Student: The target is a bacterial MIP18 family-like domain-containing protein, and the binder is a nanobody, numbered sequentially along its chain.

Target: MDAIMKKKLQSVLERVKDPETNLAISELGLVERFRYHPAQNKLSVFLNPVRPGKVCCSIISSLLLSSTLKDLMNELHKEFPDLYLERAQ

Starting binder: QVQLQESGGGLVQAGGSLRLSCAASGGDVEFETMAWFRQAPGKAREFAAGIDLFTGDTDYEDSVKGRFTISRDNAKNTMYLQMNSLKPEDTAVYYCAATSDFPVKVAIRPEQFDYWGKGTQVTVSS

Computed backbone of the complex, before any changes:
């Protein structure tokens, strides 16, 4: 992954925000990491695992994250229009 | 095929120092994060120190802060762990770990690392 690609990823992480909290992706804990696959021209987006624990906290996290994940994927597509984007856990 | 090789382990008296090295070889893989994990007898493998190779950001487990320093050689695929003021509770097998994934935060969970060394024994006697 080259420096230009890394800067684009950092920019997306800072500008995509959850509309309920106004927190950026980097603060929400939605995304754990990205994996670049140059042979397949693909970028995998690894989501943070849902923590086992109190059901209320899991439900709130799930509801909060659904529209924000769509916004993230849209902004990634804008920065990387030629990459295949994939969700992974 | 990428390989990580630890060195610098051994037996040392309490209050002493050791410097661990982790050399990467056998591949054309650019790592984004490297870390040291340790496993004491009868315990789970635990994060000790990590470094983001893009930003230079570091993170440390609380019990080693101020005593351990993670660093890297920019010209080499080599990471170091300087361990000062060693205590008997630091006795463990120390593992080097790496990933080429771009992390949102400094990686601290074993599942985030794709490459692992075989480990080096550190024994601190009282």
């Amino acid at each position: 992954m080259d420096a230009i690609m890394k800067k684009k990823l950092q920019s997306v992480l800072e500008r995509v925000k959850d509309p309920e909290t106004n927190l950026a992706i980097s603060e929400l804990g939605l995304v754990e990491r990205f994996r670049y696959h140059p042979a397949q021209n693909k970028l995998s987006v690894f989501l943070n695992p849902v923590r086992p624990g109190k059901v209320c906290c899991s439900i709130i996290s799930s509801l909060l994250l659904s529209s924000t994940l769509k916004d993230l994927m849209n902004e990634l597509h804008k920065e990387f229009p030629d990459l295949y984007l994939e969700r992974a856990q | 095929q990428v390989q990580l090789q630890e060195s610098g382990g051994g037996l040392v008296q309490a209050g002493g120092s050791l410097r661990l090295s982790c050399a990467a070889s056998g591949g054309d893989v650019e790592f984004e994060t490297m870390a040291w994990f340790r496993q004491a007898p009868g315990k789970a493998r635990e994060f000790a120190a990590g470094i983001d190779l893009f930003t230079g950001d570091t993170d440390y487990e609380d019990s080693v802060k101020g005593r351990f320093t993670i660093s890297r050689d920019n010209a080499k695929n080599t990471m170091y762990l300087q361990m000062n003021s060693l205590k008997p509770e630091d006795t463990a097998v120390y593992y080097c770990a790496a990933t080429s994934d771009f992390p949102v935060k400094v990686a601290i969970r074993p599942e985030q690392f794709d490459y692992w060394g075989k480990g080096t024994q550190v024994t601190v006697s009282s």

What is the site like?

Tutor: It spans helices and a strand. Target Leu9, Leu13 and Phe34 offer hydrophobic surface, while Lys6, Glu32, Arg33 and Arg35 supply charge. All structures and binding effects here are predictions, not experimental findings.

Student: In the first trial, binder Gln112 in CDR3 rests against target Glu32. Is the binder improved by glutamine 112 to arginine?

Tutor: It appears not; predicted binding worsens greatly, with no reliable pose to explain why.

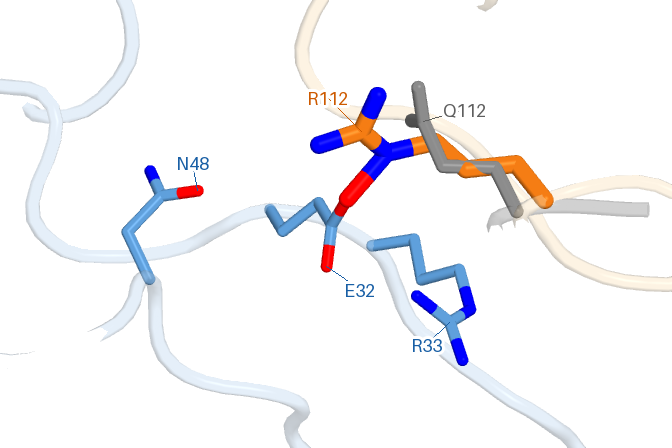
Glutamine 112 to arginine near target Glu32 and Arg33, with the old side chain gray, the new orange and target residues blue. Only one of the repeated predictions is pictured each time, with dashes for its possible hydrogen bonds; the discussion ignores those that don't recur across predictions.

Student: Binder Arg109 in CDR3 forms a salt bridge with target Glu32 and lies near Arg33. Would binding be better or worse after arginine 109 to lysine?

Tutor: Worse, by prediction. Lysine loses the bridge and sits near target Arg51, where its positive charge may be repelled.

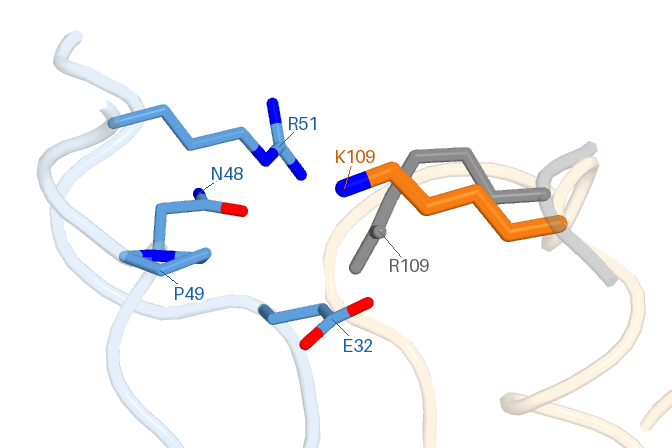
Arginine 109 to lysine near target Glu32 and Arg51.

Student: Binder Lys105 in CDR3 grazes target Ser26. Could lysine 105 to asparagine boost binding?

Tutor: No, it is expected to reduce binding. Asparagine only brushes target Gly29, Val31, Glu32 and Asn48. Binder Asp52 and Thr55 gain contacts, but Phe54 leaves target Lys6 and Val104 leaves target Ser26, suggesting a less favorable seating.

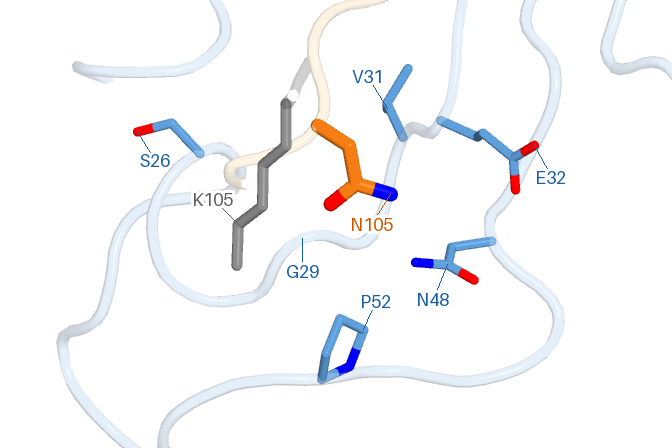
Lysine 105 to asparagine near target Ser26, Val31 and Glu32.

Student: Binder Glu32 in CDR1 pairs with target Lys6. In CDR3, Phe102 lies against target Met1, Lys6, Leu9 and Phe34, and Val104 against Leu13, Ser26, Val31 and Glu32. How would glutamate 32 to aspartate, phenylalanine 102 to isoleucine and valine 104 to phenylalanine change engagement?

Tutor: Predicted engagement weakens sharply, and no dependable pose emerges. Reshaping both hydrophobic side chains may spoil the fit, but no mutation is isolated.

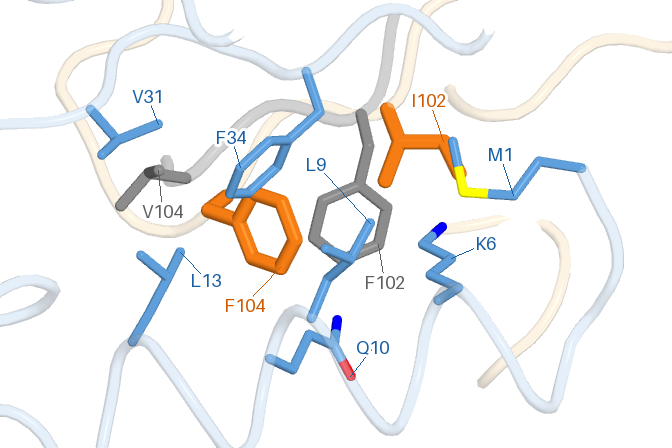
Phenylalanine 102 to isoleucine and valine 104 to phenylalanine near target Leu9, Leu13 and Phe34.

Student: Binder Asp101 in CDR3 forms salt bridges with target Arg33 and Arg35; Pro103 skims Glu32 and Arg33. With aspartate 101 to glutamate, phenylalanine 102 to tryptophan and proline 103 to isoleucine, would the binder hold more firmly?

Tutor: No, far less firmly in the prediction, and its placement is uncertain. Three larger neighbors might crowd the strand.

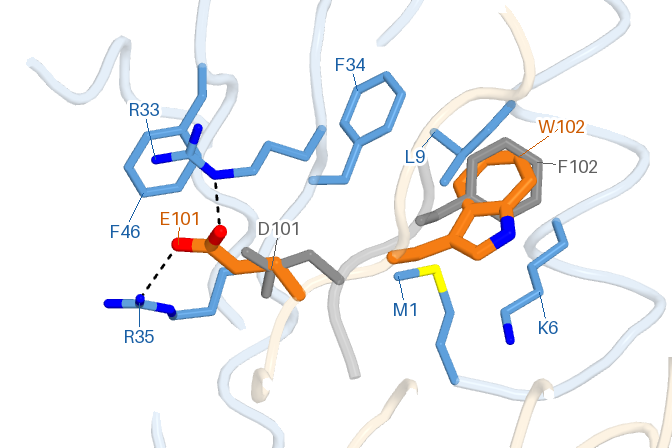
Phenylalanine 102 to tryptophan and aspartate 101 to glutamate near target Arg33, Phe34 and Arg35.

Student: Binder Val104 and Gln112 both touch target Glu32, beside Asp101's arginine partners. Is the binder improved by aspartate 101 to serine, valine 104 to serine and glutamine 112 to tyrosine?

Tutor: It appears not; computed binding falls steeply, without a trustworthy pose. Losing both charge and hydrophobic surface could explain it.

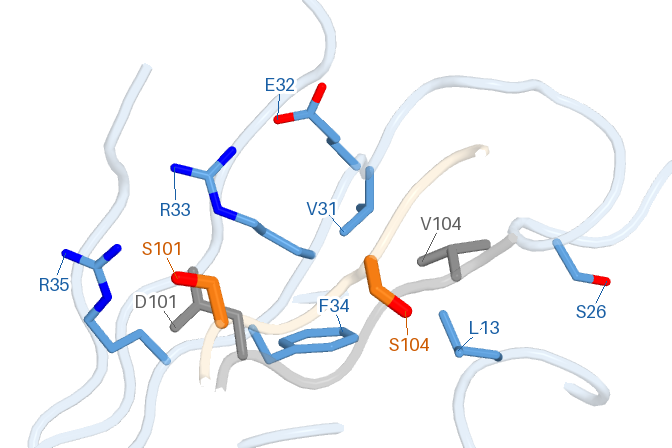
Valine 104 to serine and aspartate 101 to serine, overlaid on the incumbent's pose near target Leu13, Arg33 and Arg35.

Student: Would binding be better or worse after aspartate 101 to serine alone, at the position bridging both target arginines?

Tutor: Much worse, the prediction says, with no settled pose. A small neutral hydroxyl presumably cannot replace the carboxylate.

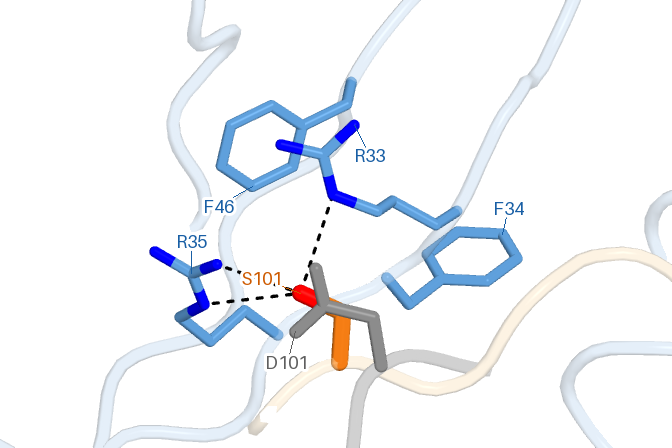
Aspartate 101 to serine near target Arg33 and Arg35.

Student: Could aspartate 101 to asparagine, facing those same arginines, boost binding?

Tutor: No, a large drop is predicted, again without a credible pose. Asparagine keeps the size but loses the charge, so shape alone seems insufficient.

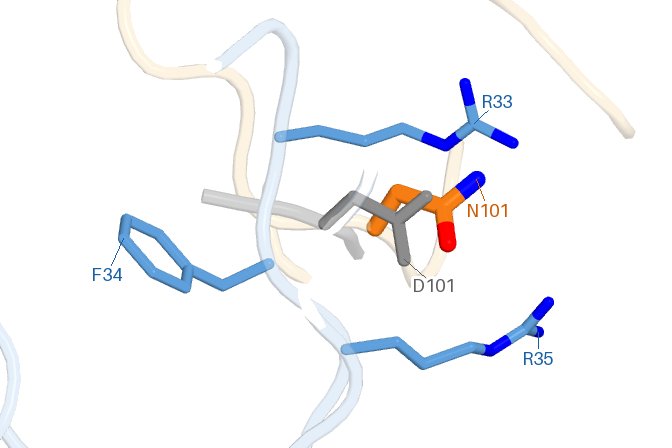
Aspartate 101 to asparagine near target Arg33 and Arg35.

Student: Binder Asp101 and Arg109 make salt bridges, while Phe102 meets target Leu9 and Phe34. How would aspartate 101 to glutamate, phenylalanine 102 to tryptophan and arginine 109 to lysine change engagement?

Tutor: Modelled engagement weakens greatly, leaving the pose unresolved. Lysine is already unfavorable alone, and the larger side chains may compound that.

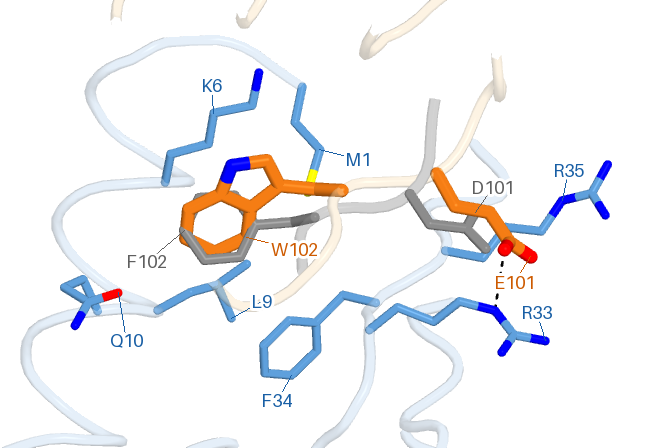
Phenylalanine 102 to tryptophan and aspartate 101 to glutamate near target Leu9, Arg33 and Arg35.

Student: Binder Phe31 in CDR1 and Asp52 in CDR2 make no lasting target contact; Gln112 touches target Glu32. With phenylalanine 31 to leucine, aspartate 52 to alanine and glutamine 112 to arginine, would the binder hold more firmly?

Tutor: Yes, more firmly by prediction, and this becomes the incumbent. Arg112 forms a salt bridge with target Glu32 and lies against Arg33 despite their like charges. Binder Phe54 gains target Gln10 and Val104 gains target Phe34, while binder Asp114 loses its bridge to Arg35.

Arg112 alone fares badly, so the combination matters. Leu31 and Ala52 still make no lasting contact, but might act through loop shape.

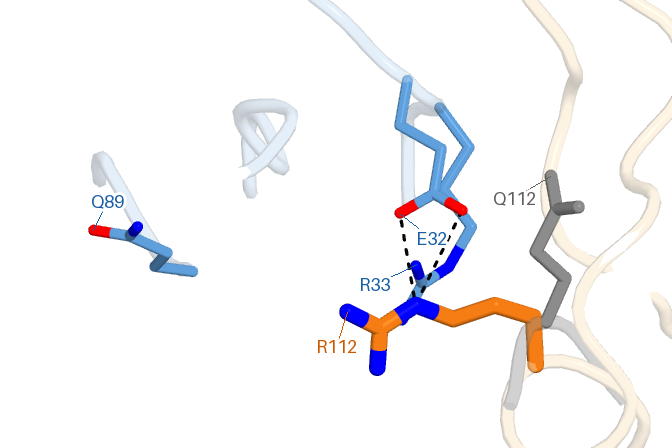
Glutamine 112 to arginine near target Glu32 and Arg33.

Student: Binder Phe54 in CDR2 now lies against target Lys6, Lys7 and Gln10. Is the incumbent improved by phenylalanine 54 to proline?

Tutor: It appears not; predicted binding is far worse. Proline keeps no stable contact, probably lacking the reach to cover that helix.

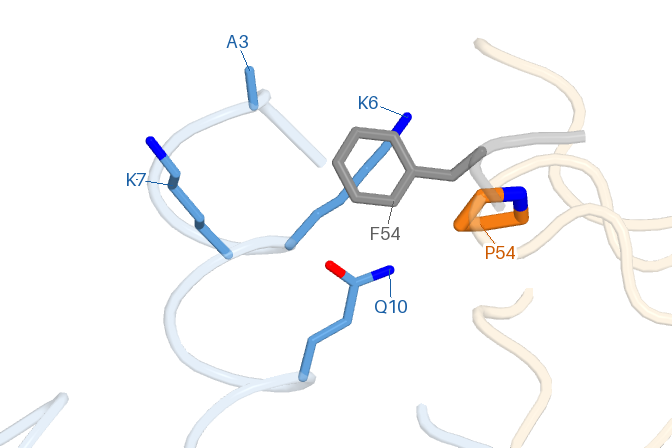
Phenylalanine 54 to proline near target Lys6, Lys7 and Gln10.

Student: Would binding be better or worse after phenylalanine 54 to valine, at that same helix contact?

Tutor: Much worse, as modelled. Valine touches only target Lys6, and binder Arg109 loses a contact with target Pro49. Hydrophobicity seems inadequate without the ring's breadth.

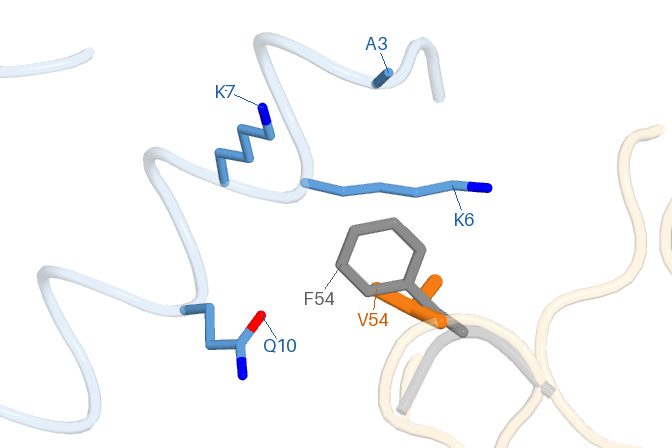
Phenylalanine 54 to valine near target Lys6, Lys7 and Gln10.

Student: Binder Ser100 in CDR3 has no regular target contact. Could serine 100 to threonine boost binding?

Tutor: No, predicted binding stays about level, so serine remains. Threonine makes no regular contact either, so its extra methyl probably adds little.

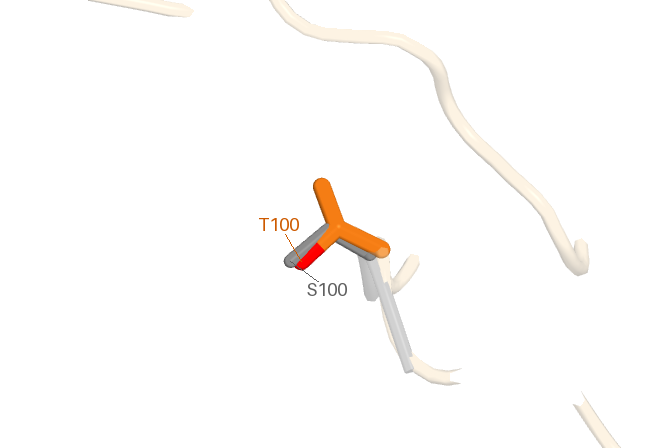
Serine 100 to threonine, with no target residue close enough to draw.

Student: Binder Arg109 still pairs with target Glu32, near Arg33, and touches Pro49. How would arginine 109 to asparagine change engagement?

Tutor: It strengthens predicted engagement and is carried forward. Yet asparagine has no lasting target contact, and binder Val104 loses target Phe34. With Arg112 pairing with target Glu32, removing a positive charge near the target's arginines may outweigh the lost bridge. Lysine, tried earlier, retains that charge.

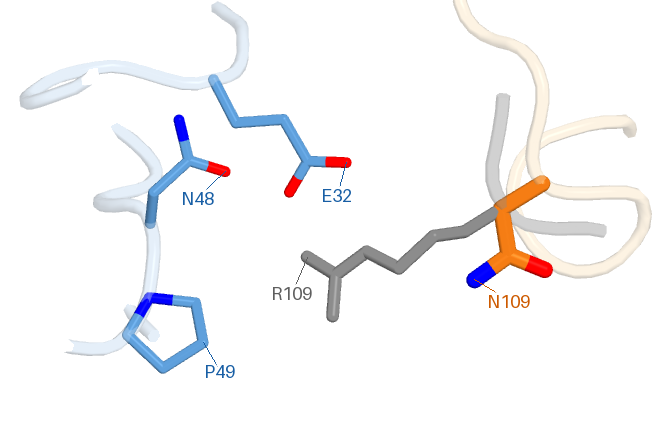
Arginine 109 to asparagine near target Glu32 and Pro49.

Student: Binder Asp101, Pro103 and Val104 run along the target strand, with Val104 hydrogen bonding backbone to backbone with Glu32. With aspartate 101 to serine, proline 103 to alanine and valine 104 to proline, would the binder hold more firmly?

Tutor: No, it is expected to hold far less firmly, with no convincing pose. Ser101 is already harmful alone, and proline's missing amide hydrogen could disrupt the backbone pairing.

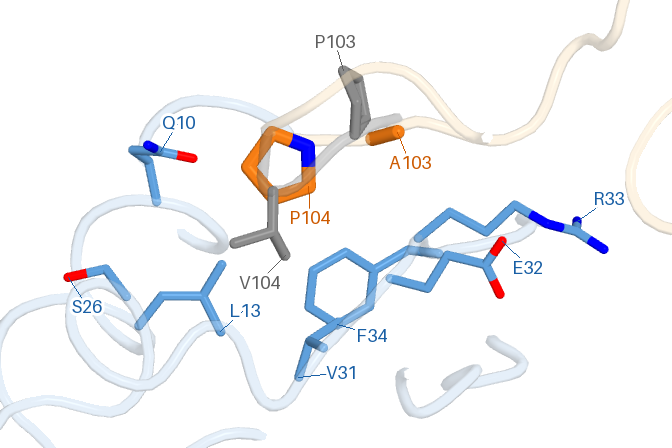
Valine 104 to proline and proline 103 to alanine near target Val31, Glu32 and Arg33.

Student: Binder Phe54 covers the helix, Asp101 bridges the target arginines, and Arg112 pairs with target Glu32. Is the incumbent improved by phenylalanine 54 to lysine, aspartate 101 to asparagine and arginine 112 to lysine?

Tutor: It appears not; computed binding drops sharply and the pose is unclear. Asn101 might suffice to explain that, though Lys54 could also repel the target's lysines.

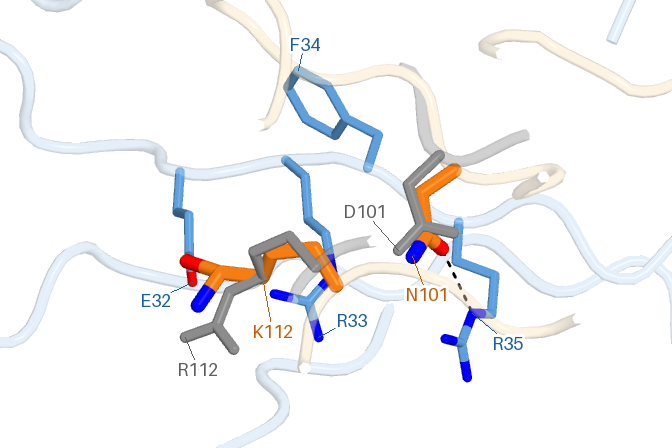
Aspartate 101 to asparagine and arginine 112 to lysine near target Glu32, Arg33 and Arg35.

Student: Would binding be better or worse after aspartate 101 to glutamate alone, opposite target Arg33 and Arg35?

Tutor: Far worse in the prediction. Both salt bridges survive, so the contacts don't explain it. Perhaps the extra methylene strains the fit, making length matter alongside charge.

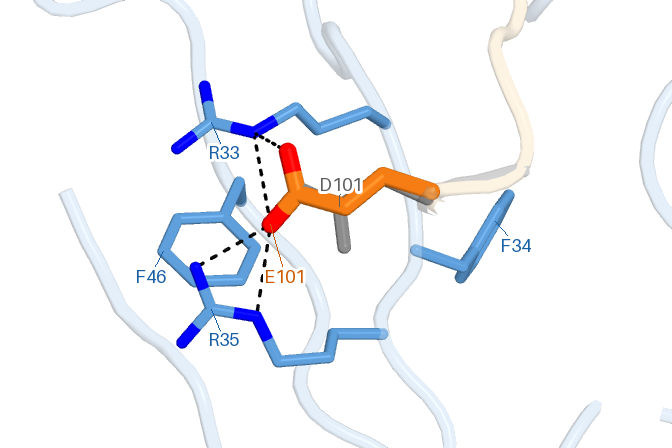
Aspartate 101 to glutamate near target Arg33 and Arg35.

Student: Binder Ala107 in CDR3 has no persistent target contact. Could alanine 107 to leucine boost binding?

Tutor: Yes, a boost is predicted, and leucine is kept. It reaches target Glu32 and Arg33, plausibly covering their aliphatic stems without adding charge, although binder Phe54 and Phe102 lose contact with target Gln10.

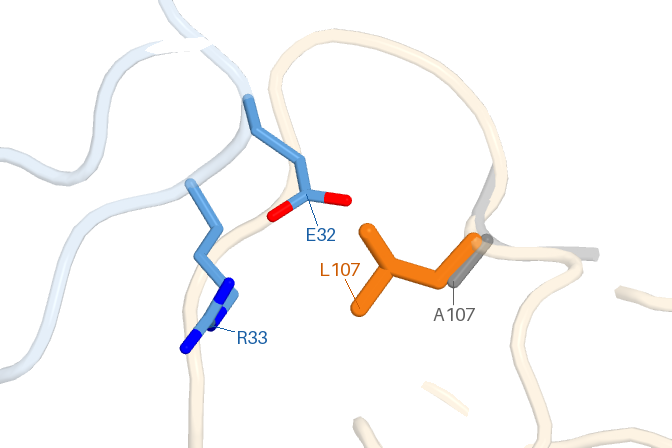
Alanine 107 to leucine near target Glu32 and Arg33.

Student: Which design is best overall?

Tutor: That one, carrying Leu31, Ala52, Leu107, Asn109 and Arg112. It is predicted to bind far better than the start, with a confidently modelled interface.

Its sequence: QVQLQESGGGLVQAGGSLRLSCAASGGDVELETMAWFRQAPGKAREFAAGIALFTGDTDYEDSVKGRFTISRDNAKNTMYLQMNSLKPEDTAVYYCAATSDFPVKVLINPERFDYWGKGTQVTVSS

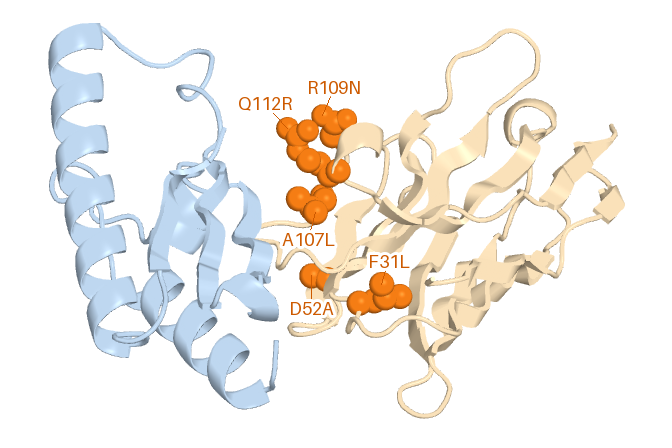
The final complex, with the target pale blue, the binder pale orange and side chains differing from the start as orange spheres.

Student: So what does this target want?

Tutor: The predictions favor a short acid, aspartate, at binder position 101, against target Arg33 and Arg35. They favor a broad ring at 54 over the target's helix lysines, with binder Glu30 and Glu32 pairing with target Lys6. Binder Phe102 and Val104 supply hydrophobic packing and backbone hydrogen bonds to the strand, though their replacements appear only in combinations.

Near target Glu32 and Arg33, they favor leucine at 107, neutral asparagine at 109, and arginine at 112 when accompanied by Leu31 and Ala52. They argue against neutralizing or lengthening Asp101, shrinking Phe54, replacing Lys105 with asparagine, or putting lysine at 109.